# Designing a minibinder against a DUF3237 family protein

A methionine on a β-strand of the target, a DUF3237 family protein from Bacillaceae, meets both a strand and a helix of this 64-residue minibinder. All structures and effects on binding here come from prediction, not experiment.

Target sequence: MKEPSLKKVMSLQIEVDEPIVAGQTGLGKRQLIPIRGGTVSGAVKGRVLPGGADAQIIRPNGRVDLSARYALETEEHEGVIVENNG

Starting binder: PPPPRPRRLIVDVFILPLPEPDANGLPDFDVPGGMYEDLPDPSKAERRPVAVKGLYDLLKRKLQ

The binder's first strand pairs with target K7 to V16, and its third with target E83 to N85. Its helix covers target V9, M10 and their neighbours. Each mutant alters the working design, the best binder so far.

## Mutant 1: D30E and V50I

Q: Binder D30, in the second strand, has no steady target contact, while V50, in the third, rests on target L66 and N85. What does lengthening both do?

A: Predicted affinity increases, and this becomes the working design. E30 still makes no steady contact; I50 touches target L66 and N84. Isoleucine may fill that space better, but neither mutation is tested alone.

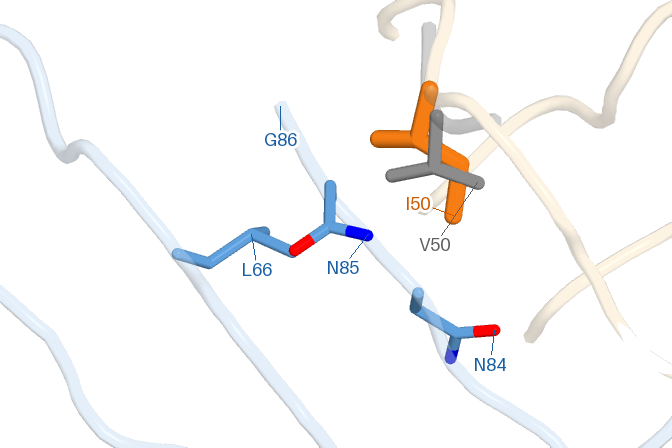
V50I near target L66, N84 and N85, with the old side chain gray, the new one orange and target residues blue. The close-ups each come from a single predicted structure, whose polar contacts are dashed; the text counts only contacts that most of the models share.

## Mutant 2: R48Y

Q: Binder R48, in the third strand, hydrogen-bonds to the backbone of target V64 but lies near the like-charged target R63. How does tyrosine fare?

A: It is expected to hurt badly. Y48 finds no steady contact, suggesting that arginine's hydrogen bond outweighs any repulsion.

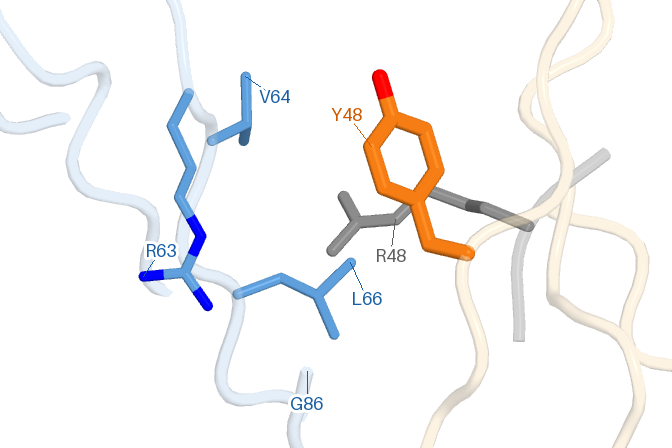
R48Y near target R63, V64 and L66.

## Mutant 3: R7N and I15L

Q: Binder R7, in a loop, contacts target V16. First-strand I15 bonds to target K7's backbone and touches target V9. What follows from changing both?

A: Predicted affinity decreases sharply. Both positions keep their contacts, while binder L16 loses target P4. This explains little, and neither mutation can be singled out.

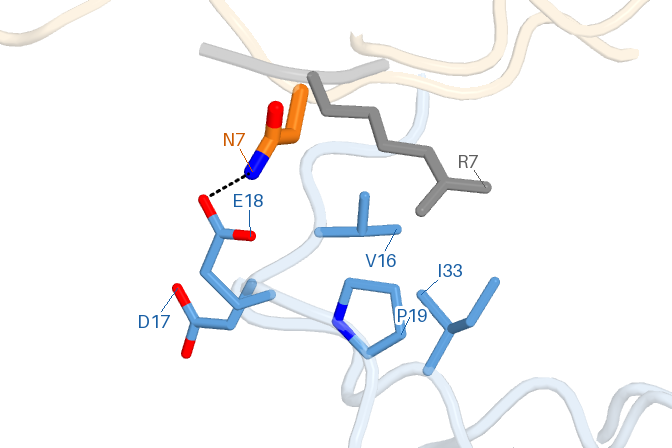
R7N near target V16, D17 and E18.

## Mutant 4: L9F and K53R

Q: Binder L9, in the first strand, pairs with target I14 and leans on target V16. Third-strand K53 pairs with target E83. What do bulkier side chains do?

A: The mutant is less likely to bind, by the model. Both keep their contacts, but binder R7, R8 and D12 lose interactions, perhaps because the first strand is disturbed.

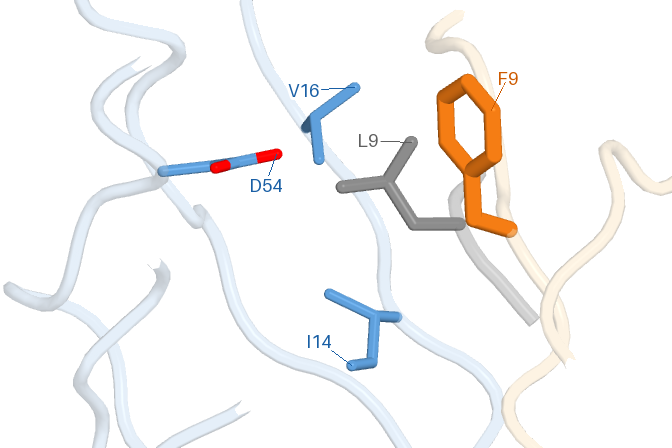
L9F near target I14 and V16.

## Mutant 5: L9A and D12L

Q: Binder L9 covers target V16, and D12, on the same strand, forms a salt bridge with target K8 and a hydrogen bond with target S11. What about alanine and leucine here?

A: Together they are expected to hurt greatly. A9 only grazes target I14, and the new leucine pairs with target L12, originally binder V11's partner. The strand seems to slip out of register.

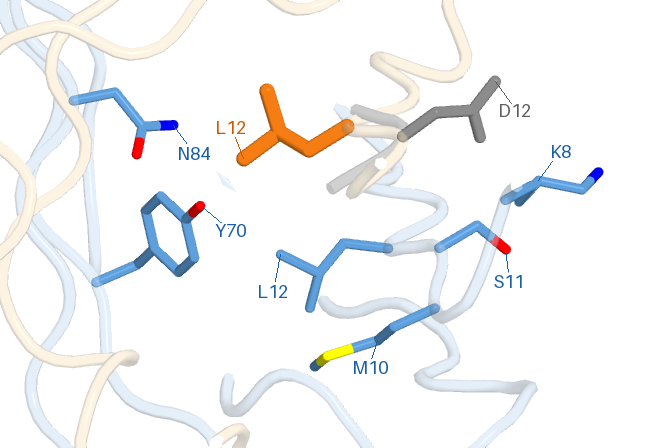
D12L near target K8, S11 and L12.

## Mutant 6: L63F

Q: Binder L63, on the helix, touches target V9. How does an aromatic ring compare?

A: Predicted affinity drops steeply. F63 reaches target A43 as well as V9, but binder K62 loses its salt bridge to target E78. The ring may nudge the helix aside.

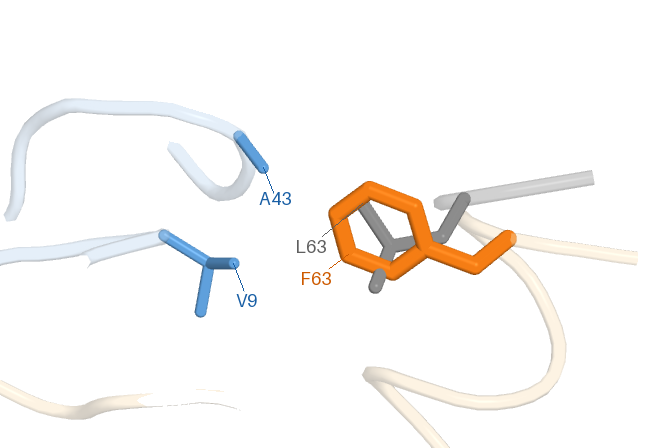
L63F near target V9 and A43.

## Mutant 7: L9F

Q: Binder L9 lies against target I14 and V16. What does phenylalanine do alone?

A: It is expected to hurt. F9 keeps both contacts, but binder R7 stops leaning on target V16 and R8 loses its hydrogen bond to target Q13. Mutant 4's decline therefore need not involve K53R.

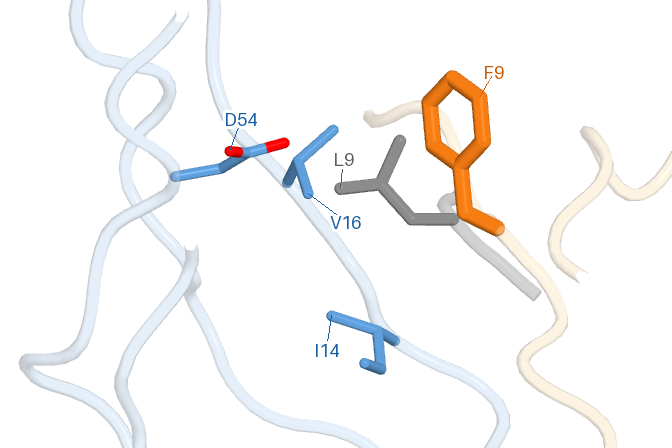
L9F near target I14, V16 and D54.

## Mutant 8: A51Q and G54M

Q: Binder A51, in the third strand, pairs with target N85, and loop residue G54 brushes target V80 and I81. What happens when both grow?

A: Binding becomes far less likely, by the model, which cannot place the binder confidently. Crowding or the loss of glycine's flexibility could be responsible.

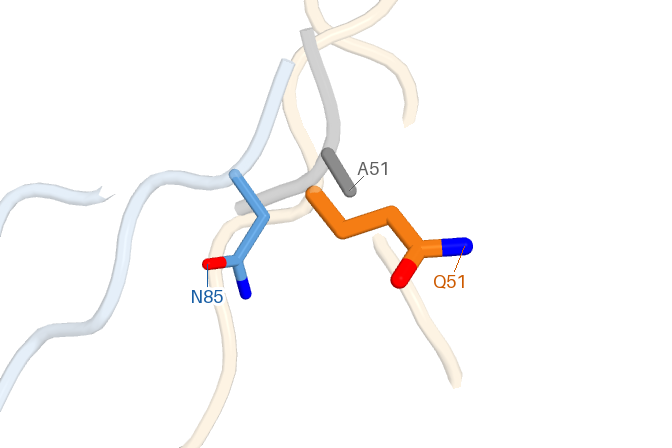
A51Q near target N85.

## Mutant 9: L9I

Q: Binder L9 sits by target I14 and V16. How does its isomer, branched closer to the backbone, perform?

A: Predicted affinity decreases. I9 holds the same contacts and binder R8 gains a salt bridge to target E15, but binder D12 loses its bridge to target K8. Shape may matter, though the cause is unclear.

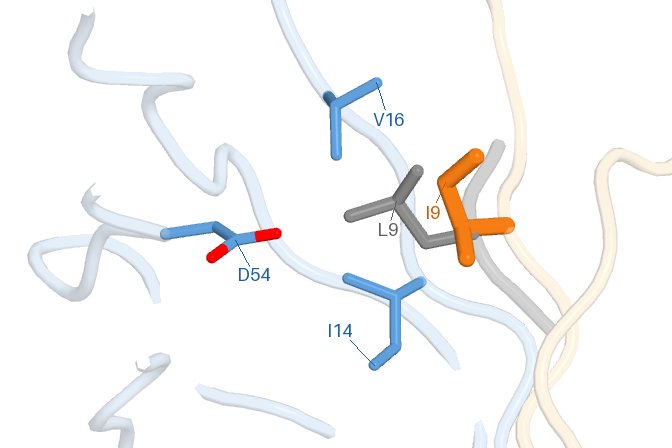
L9I near target I14 and V16.

## Mutant 10: D12V and V13M

Q: Binder D12 engages target K8 and S11, while V13 pairs with target V9 and M10. What results from valine and methionine here?

A: A large decrease in predicted affinity. V12 takes over V13's partners, and M13 moves to target L6, K7 and K8. Both mutants lacking D12 appear to shift register, so aspartate may align the strand, although each carries another mutation.

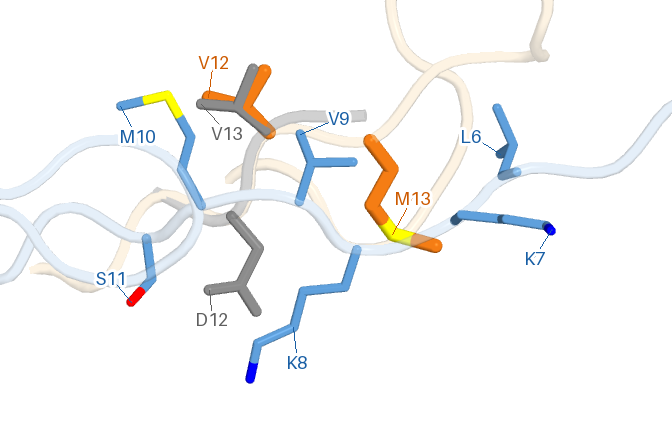
D12V and V13M along target L6 to S11.

## Mutant 11: L16F

Q: Binder L16, late in the first strand, rests on target P4 and L6. What does phenylalanine change?

A: The model rates binding less likely. F16 keeps target P4 but loses L6, so the rigid ring probably fits this hydrophobic patch less well.

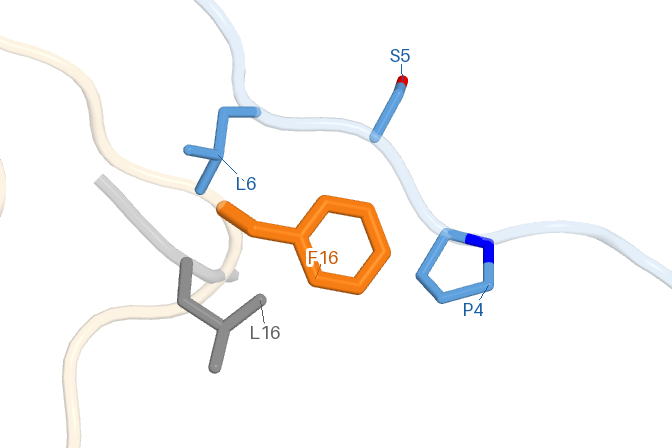
L16F near target P4, S5 and L6.

## Mutant 12: K62E

Q: Binder K62, on the helix, touches target V44 and forms salt bridges with target E76 and E78. What does reversing its charge do?

A: It is expected to hurt. E62 loses those partners and touches target A43 instead, consistent with an acidic patch repelling glutamate.

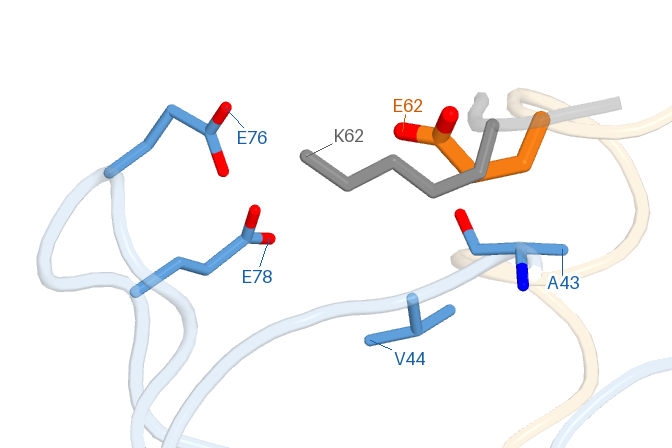
K62E near target A43, V44, E76 and E78.

## Mutant 13: P32Q

Q: Binder P32, in the second strand, contacts target L6. How does glutamine do there?

A: It is expected to help, and joins the working design. Q32 still touches target L6, and binder M35 regains target L66. Proline lacks a backbone NH and suits strands poorly, so removing it may steady the binder's sheet.

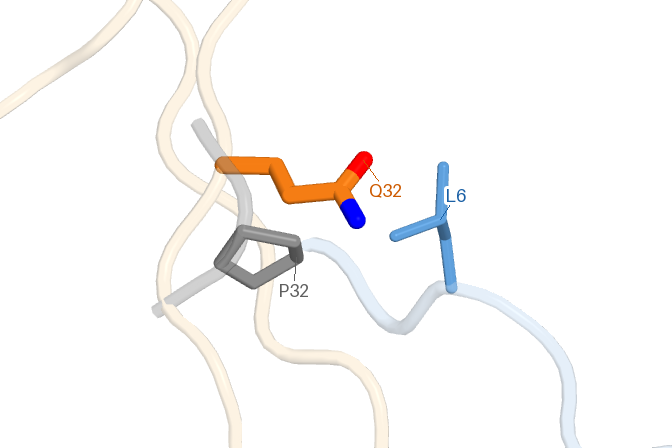
P32Q near target L6.

## Mutant 14: L9F

Q: Binder L9 still contacts target I14 and V16. What does phenylalanine do with Q32 present?

A: Predicted affinity is essentially unchanged, as are the contacts. The earlier penalty evidently depends on the rest of the binder. L9 stays.

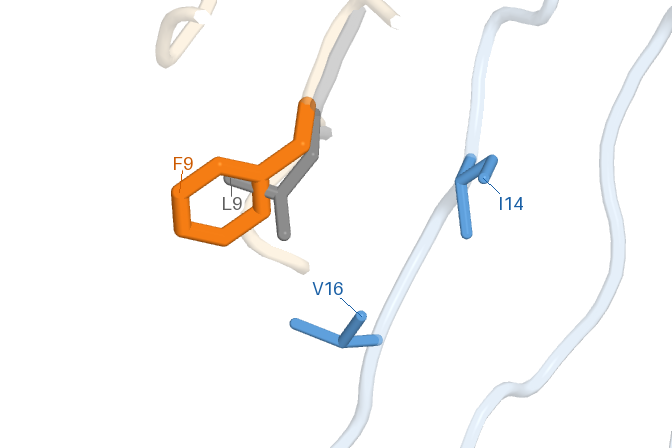
L9F near target I14 and V16.

## Mutant 15: Q32H and K53R

Q: Binder Q32 touches target L6, and K53 pairs with target E83. What do histidine and arginine bring?

A: Binding is about as likely as before, by the model. Both keep their contacts, fitting the idea that position 32 mainly benefits from losing proline. Neither is carried forward.

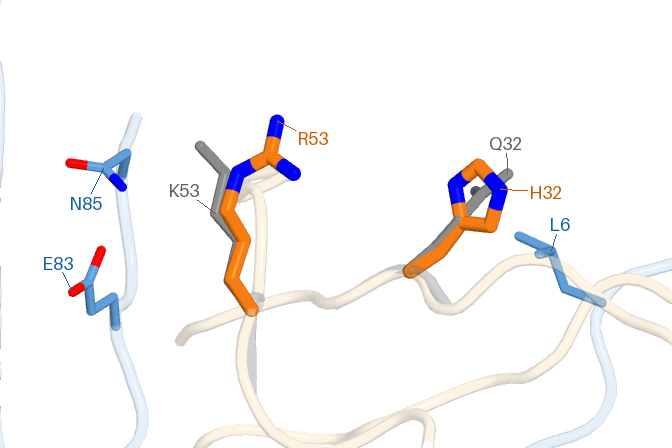
Q32H and K53R near target L6, E83 and N85.

## Mutant 16: K53F

Q: Binder K53 bonds to target E83 through its backbone. What if the side chain becomes aromatic?

A: It is expected neither to help nor to hurt. F53 keeps the bond and also leans on target E83. A backbone contact can presumably tolerate varied side chains. K53 stays.

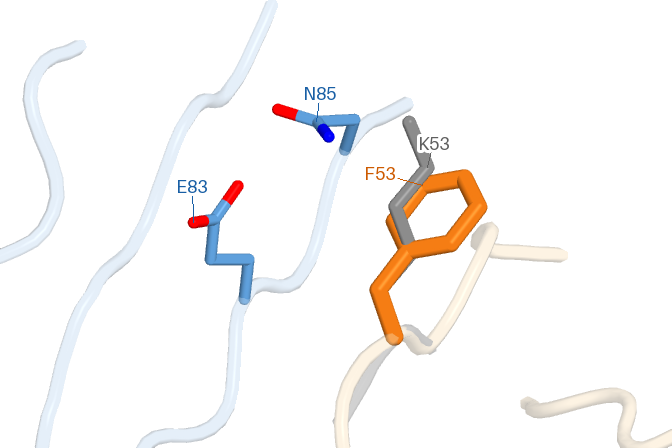
K53F near target E83 and N85.

## The final design

The best design is mutant 13, carrying D30E, V50I and P32Q. Its interface is confidently modelled, and it is far more likely to bind than the starting binder, by the model.

Final binder: PPPPRPRRLIVDVFILPLPEPDANGLPDFEVQGGMYEDLPDPSKAERRPIAVKGLYDLLKRKLQ

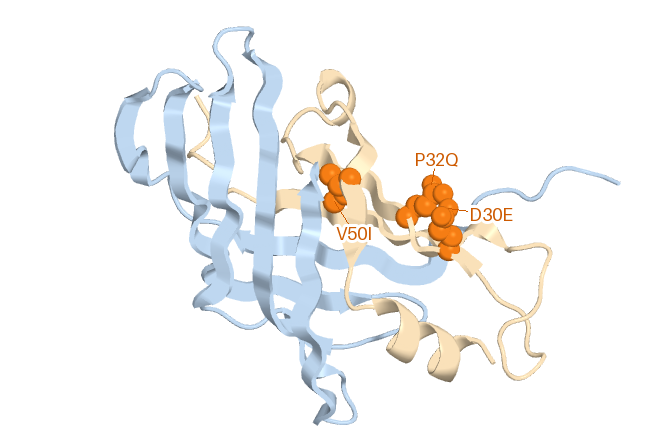
The final complex, with the target pale blue, the binder pale orange and changed side chains as orange spheres.

## What this target wants

The predictions favor a binder strand held in register along target K7 to V16, with hydrophobic side chains at binder 9, 11, 13 and 15 and aspartate at 12 for target K8 and S11. Leucine suits binder 16, against target P4 and L6, and is never bettered at 9.

In the third strand, they favor binder R48 bonding to target V64's backbone, an aliphatic residue at 50 against target L66, and backbone pairing through 51 and 53; the latter accepts varied side chains. On the helix, binder L55, L59 and L63 cover target V9 and M10, while R61 and K62 supply positive charge for target E76 and E78.

The predictions disfavor proline at binder 32, phenylalanine at 16 or 63, tyrosine at 48, glutamate at 62, and enlarging 51 and 54 together. The paired changes R7N with I15L, L9A with D12L, and D12V with V13M are also best avoided.